# Editing a nanobody against a biotin carboxyl carrier protein

The target is the biotin carboxyl carrier protein subunit of acetyl-CoA carboxylase, from Bacillaceae.

Target sequence: MNYEAPISGNVWKVLVEDGDHVQIGDVLIIMESMKMEIPIEATAEGTIKKVIASETDFVQESDIVIEMKD

Starting nanobody, numbered sequentially along the chain: QVQLQESGGGLVMTGGSLRLSCAVSGRASNAPLIAWFRQAPGKEREFVSGMNTLYGTTYSADSVKDRFTISRDKTKNTVYLQMNSLKPEDTAVYYCAASNRLEYGGTFSESIFSYWGQGTQVTVSS

Structure prediction before any mutation:
């Protein structure tokens, strides 16, 4: 399972690391777009395989920002 | 494993001051919300003071907001509660807690906090 950027914008905060275990509702990344903060929250319990996006990156809508372990 | 460890509690006279410390490690180090709660004997645990770490915004319960100050030293991964003008009714076990959720508003429900310390006793005598 992968998490994607819901809109084009900047990655403002990355709150998780590779190997972290997350629960439903945990904030993973906060994006900034058009002066709004847009959180990307976990929709399933799981373990992070790789955090792809870095703070200060600009990402486009649908870019993969986090990969989860199977 | 321990991700929040409180220290600095003790006995203090009415009108005195005390500073509590909370050492933060692991997953709690990146938590967007961190707060102090307290529980007096026979009472429910109540919110004392908290911080949104993303914006630096702080919140305090009305009963303490002019006397207690929450602060953070990010380089030491430590959160503090400076307690001034202490009163006997401030006697309680004080807990540090952290949440990976975002919450708006001036009051924090303990139910959104996933990481808790073991607590430190503060006793204010007359």
């Amino acid at each position: 399972m992968n998490y994607e950027a819901p809109i084009s914008g900047n990655v403002w905060k990355v709150l998780v690391e590779d190997g972290d275990h997350v629960q439903i509702g945990d904030v993973l990344i906060i994006m900034e777009s058009m002066k709004m903060e847009i959180p990307i929250e976990a929709t399933a319990e799981g373990t992070i395989k790789k955090v792809i996006a870095s703070e200060t990156d600009f990402v486009q809508e649908s870019d993969i920002v986090i990969e989860m372990k199977d | 494993q321990v991700q929040l460890q409180e220290s600095g509690g003790g006995l203090v006279m009415t009108g005195g001051s005390l500073r509590l410390s909370c050492a933060v490690s692991g997953r709690a180090s990146n938590a967007p919300l961190i707060a102090w709660f307290r529980q007096a004997p026979g009472k429910e645990r109540e919110f004392v003071s908290g911080m949104n770490t993303l914006y630096g915004t702080t919140y305090s319960a009305d009963s303490v907001k002019d006397r207690f100050t929450i602060s953070r030293d990010k380089t030491k991964n430590t959160v503090y509660l400076q307690m001034n003008s202490l009163k006997p009714e401030d006697t309680a076990v004080y807990y540090c807690a952290a949440s990976n959720r975002l919450e708006y508003g001036g009051t924090f429900s303990e139910s959104i906090f996933s990481y808790w310390g073991q607590g430190t006793q503060v006793t204010v005598s007359s």

All structures and binding outcomes here are computed predictions, not measurements.

## The CDR2 and CDR1 loops

What does Y55->L do in the binder's CDR2?

Prediction: The design ranks lower than the start. Leucine replaces an aromatic ring and its hydroxyl with a smaller aliphatic group, but neither version has a reliable placement on the target, so contacts cannot explain the drop. The starting sequence remains the working design.

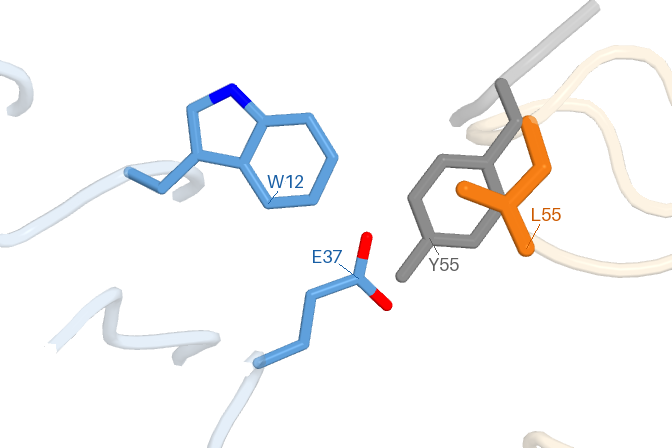
Y55->L near target W12 and E37, with the old side chain in gray, the new one in orange and target residues in blue. The close-ups each come from a single predicted structure, whose polar contacts are dashed; the description keeps to bonds found in a majority of the models.

How does Y55->V fare at the same position?

Prediction: This edit is predicted to be neutral and is not kept. The binding pose is again uncertain. Valine is smaller than leucine, so lost bulk alone seems a poor explanation for the previous result.

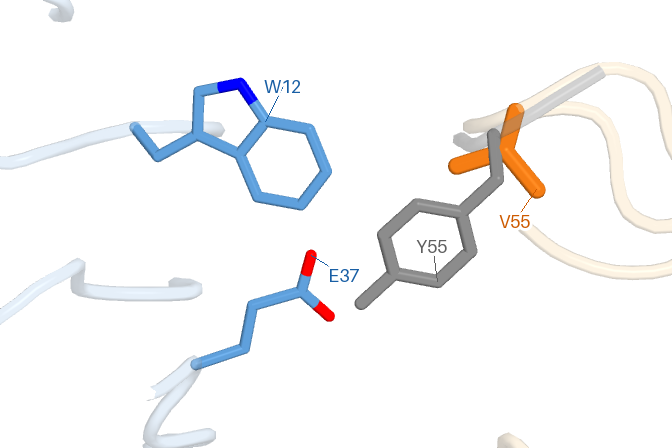
Y55->V, shown with target W12 and E37.

What about N30->K, in CDR1?

Prediction: It ranks higher and becomes the working design. Where the asparagine version had no dependable pose, binder K30 lies against target L15 and E17 and forms a salt bridge with E17. Lysine probably suits this spot because its long hydrocarbon stem can rest on a leucine while its positive tip reaches a glutamate.

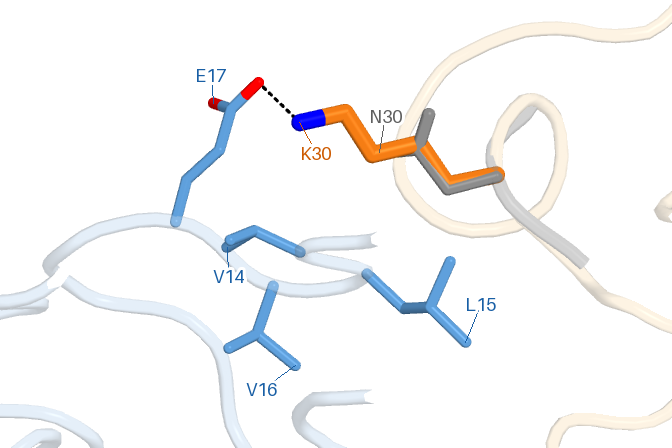
N30->K beside target V14, L15, V16 and E17.

With K30 in place, what follows from Y55->F?

Prediction: The ranking is essentially unchanged. Binder Y55 sits against target W12 and E37 and hydrogen-bonds to E37. Phenylalanine keeps the packing but lacks the hydroxyl for that bond, and binder R101 also loses a hydrogen bond to the backbone of target I24. Neither bond appears essential here. The working design keeps tyrosine.

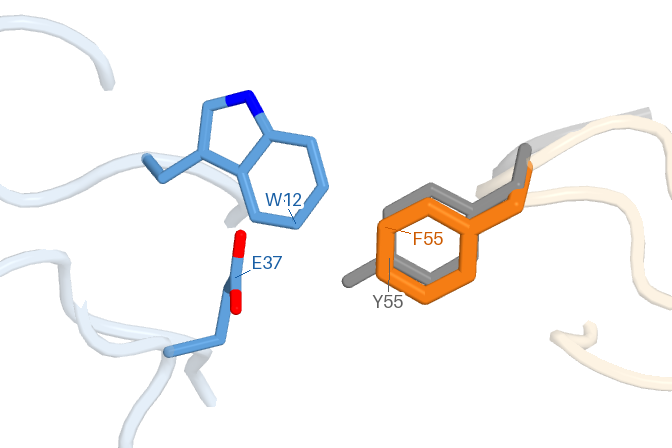
Y55->F next to target W12 and E37.

## Along CDR3

What happens when N100->F and L102->N are made together?

Prediction: The pair is predicted to be beneficial, and both edits are carried forward. Like the asparagine before it, binder F100 contacts target D26 and shares a backbone-to-backbone hydrogen bond with target V27, but it also reaches the hydrophobic target L15. Binder position 102 trades packing against V27 for a hydrogen bond to target E41. This comparison alone cannot assign the gain to either edit.

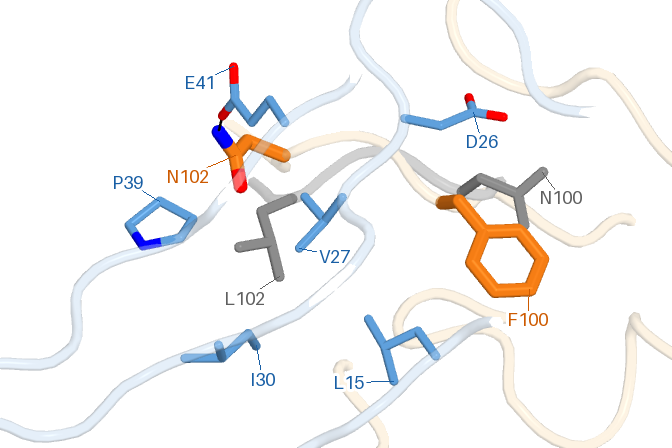
N100->F and L102->N among target L15, D26, V27, I30, P39 and E41.

Further along the loop, what is the effect of S114->V?

Prediction: The design ranks lower, so serine stays. Both side chains only graze target Q23. A branched, nonpolar residue may be less comfortable at this polar edge, but the contacts show no clear cause.

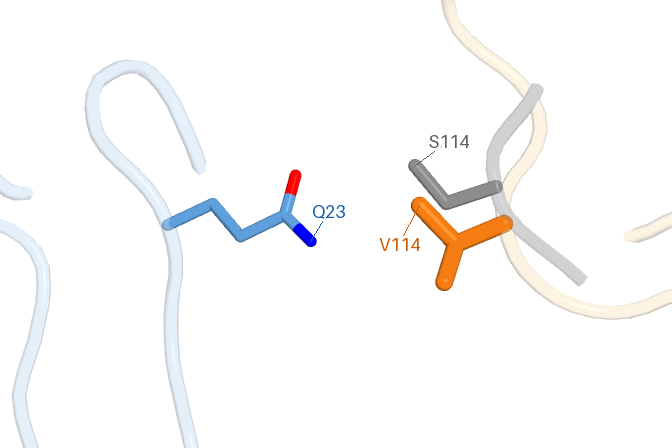
S114->V near target Q23.

Does adding a negative charge with S109->D matter?

Prediction: The design ranks level with the working design, and the edit is dropped. Neither serine nor aspartate makes a lasting contact with the target, which fits a position outside the interface.

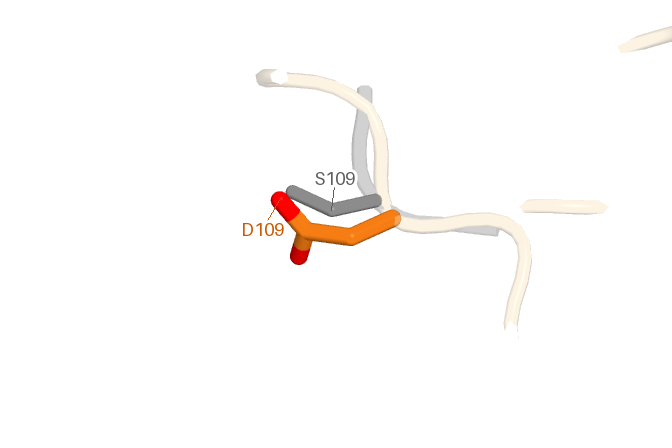
S109->D, with no target residue near enough to draw.

## Position 54 in CDR2 and the base of CDR3

How do L54->N and Y115->F perform as a pair?

Prediction: Together they are predicted to be deleterious, and neither is kept. Beforehand, binder L54 rests against target K13, while binder Y115 has no consistent target contact. Afterward, the nanobody can no longer be placed reliably. Losing a nonpolar partner for the lysine's stem is a plausible cause, though an indirect effect from position 115 cannot be excluded.

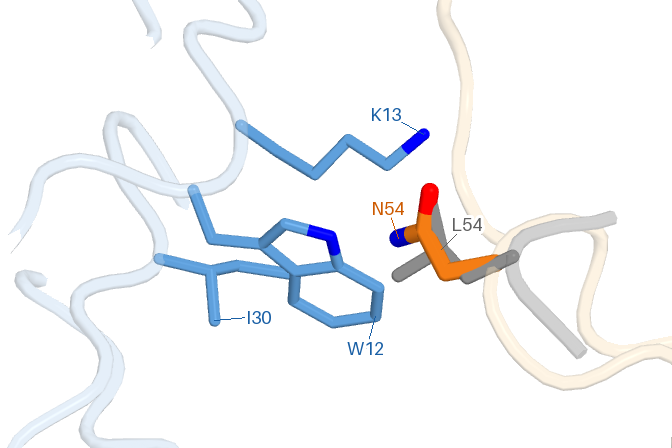
L54->N with target W12, K13 and I30.

And L54->I on its own?

Prediction: It ranks about the same. Isoleucine preserves leucine's contact with target K13 and adds one with target W12, without a clear benefit. The site appears to accept either hydrophobic shape, and the working design retains leucine.

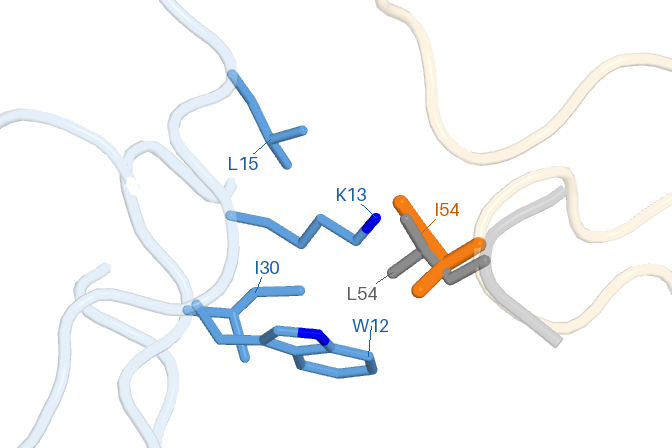
L54->I alongside target W12, K13, L15 and I30.

## CDR3 and the target stretch from Q23 to V27

What does an added hydroxyl, through F100->Y, do?

Prediction: The tyrosine design ranks lower. It keeps the contacts with target L15, D26 and V27, and even adds a hydrogen bond to the L15 backbone. However, binder R27 loses its own bond to that backbone, and binder K30 loses its packing against target E17. The hydroxyl may compete with CDR1, gaining one bond at its neighbors' expense. F100 stays.

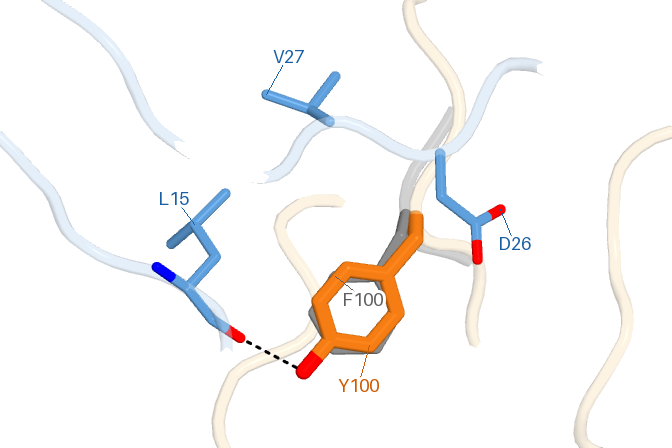
F100->Y with target L15, D26 and V27.

Next door, how does R101->T turn out?

Prediction: This edit is predicted to be deleterious and is set aside. Binder R101 lies against target G25, which threonine hardly reaches, and the hydrogen bond from binder N102 to target E41 disappears too. Glycine leaves the target backbone exposed, and a long arginine probably covers it better than a short, branched side chain.

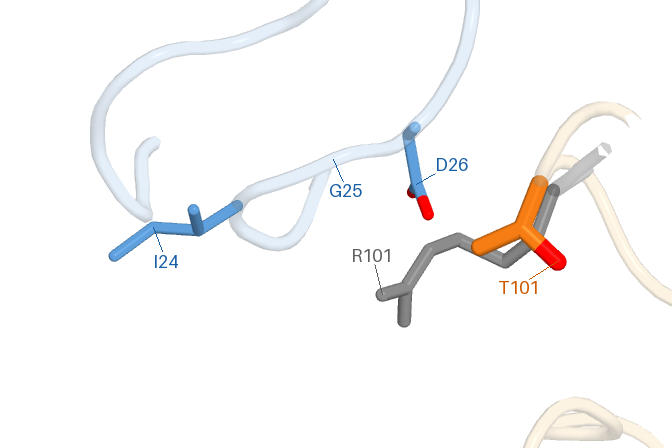
R101->T beside target I24, G25 and D26.

What comes of S114->A?

Prediction: The ranking holds steady, and serine is retained. Alanine gives up serine's faint contact with target Q23 at no apparent cost. That suggests valine's earlier penalty came from its size or branching more than from the missing hydroxyl.

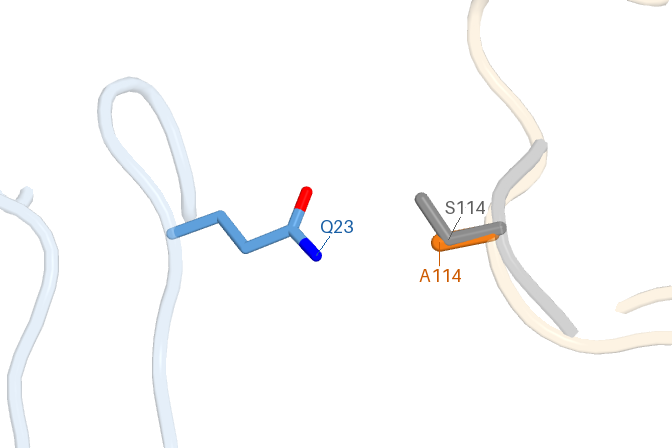
S114->A near target Q23.

What if N102->L restores the original residue while F100 remains?

Prediction: The design ranks far higher and takes over as the working design. Binder position 102 gives up the hydrogen bond to target E41 and again rests on target V27. Covering a hydrophobic patch is probably worth more here than a polar bond that must compete with water.

This also untangles the earlier pair. The new design differs from the one made by N30->K only at position 100, so N100->F earns the credit, and L102->N was holding it back.

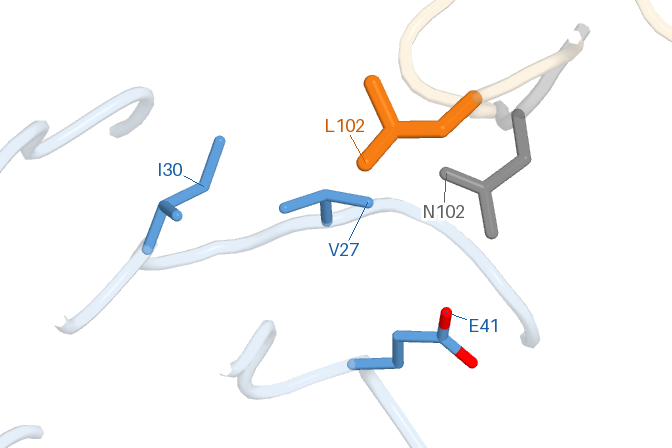
N102->L with target V27, I30 and E41.

How does S109->D behave in this new background?

Prediction: Once more it is predicted to be neutral and is not adopted. Neither residue at binder position 109 engages the target steadily. Elsewhere, binder L102 picks up contacts with target I30 and P39, but the ranking does not follow.

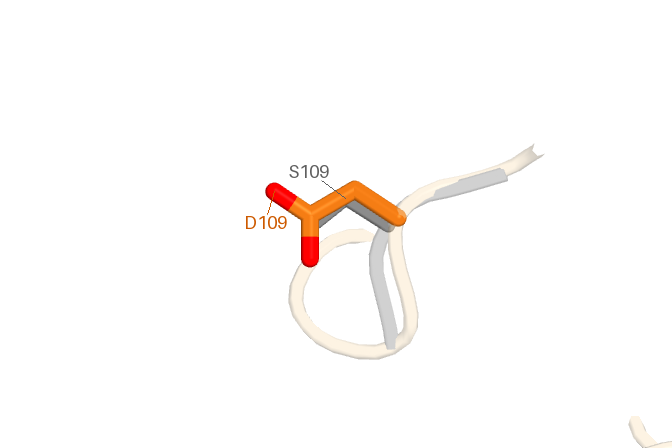
S109->D, again without a target residue in drawing range.

What do R101->P and L102->T do together?

Prediction: The design ranks far lower, and both edits are discarded. In the working design, binder R101 covers target G25 and hydrogen-bonds to the backbone of target I24 and G25, while binder L102 contacts target V27. The edited nanobody has no trustworthy pose. Proline cannot donate hydrogen bonds and constrains the loop, and threonine offers less hydrophobic surface than leucine. Either or both could be responsible.

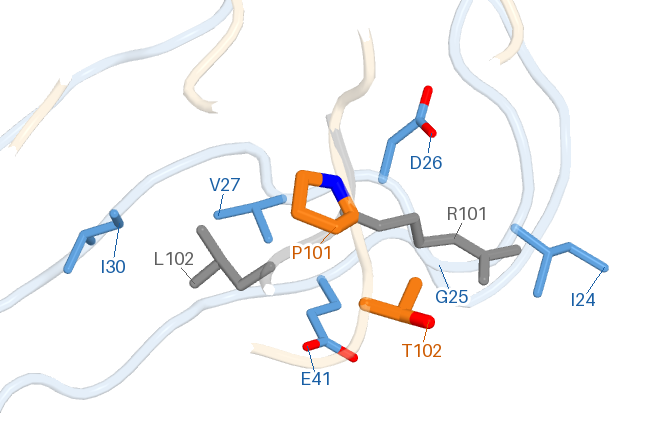
R101->P and L102->T laid onto the earlier design's pose, with target I24, G25, D26, V27, I30 and E41.

## CDR1 near target E17

What is the result of S29->R?

Prediction: The edit is predicted to be beneficial and joins the working design. Serine has no lasting target contact, whereas arginine just brushes target E17. A further positive charge near that glutamate may help, although no salt bridge from R29 appears. Binder L102 also gains contact with target I30, but it did so with S109->D to no advantage, so the contacts explain this gain only in part.

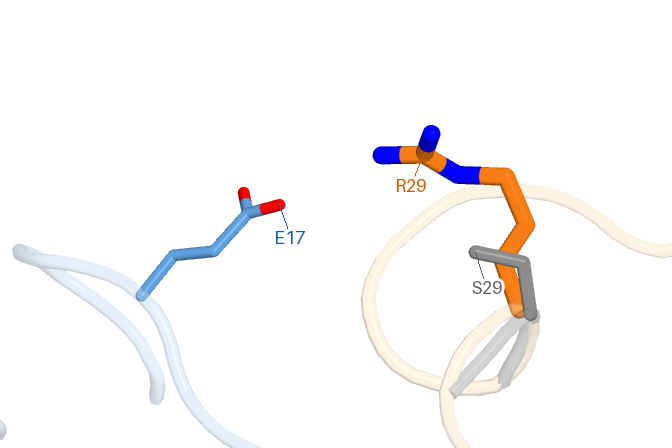
S29->R near target E17.

## The whole interface

The best design overall carries S29->R, N30->K and N100->F. It ranks far higher than the start, and its interface is predicted with confidence.

Final sequence: QVQLQESGGGLVMTGGSLRLSCAVSGRARKAPLIAWFRQAPGKEREFVSGMNTLYGTTYSADSVKDRFTISRDKTKNTVYLQMNSLKPEDTAVYYCAASFRLEYGGTFSESIFSYWGQGTQVTVSS

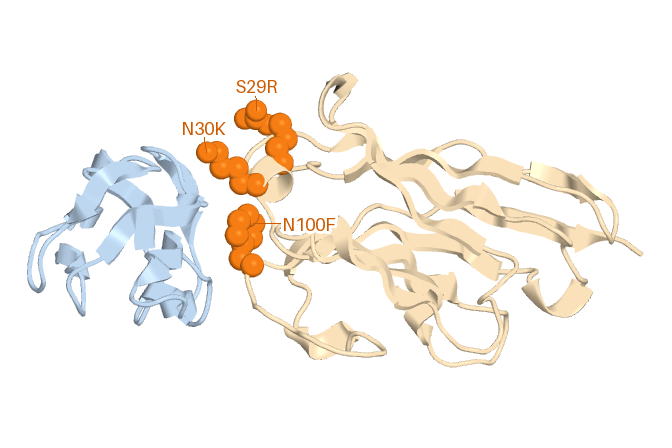
The final complex, with the target in pale blue, the binder in pale orange and side chains that differ from the start as orange spheres.

In CDR3, the predictions favor an arginine between two hydrophobic residues. Binder F100 covers target L15 and D26 while its backbone pairs with target V27. Binder R101 hydrogen-bonds to the backbone of target I24 and G25, and binder L102 sits on the nonpolar patch of target V27, I30 and P39.

In CDR1, they favor positive charge near target E17, with lysine at binder position 30 forming the salt bridge and arginine at 29 nearby. Binder R27 forms a salt bridge with target D26 and bonds to the backbone of target L15 and H21, while binder P32 rests on L15. Neither was edited, so their importance is inferred from the model alone.

In CDR2, leucine or isoleucine suits position 54, and tyrosine or phenylalanine suits 55, together covering target W12, K13 and E37. The unedited binder Y104 in CDR3 also bonds to E37. At the margins, binder position 109 accepts serine or aspartate. Position 114 is best kept small, and its serine bonds to target Q23 in the final model.

The predictions argue against asparagine or tyrosine at binder position 100, threonine at 101, asparagine at 102 and valine at 114, as well as leucine at 55 in the starting sequence. Above all, they favor keeping target L15 and V27 covered by nonpolar side chains, even when a polar replacement offers an extra hydrogen bond.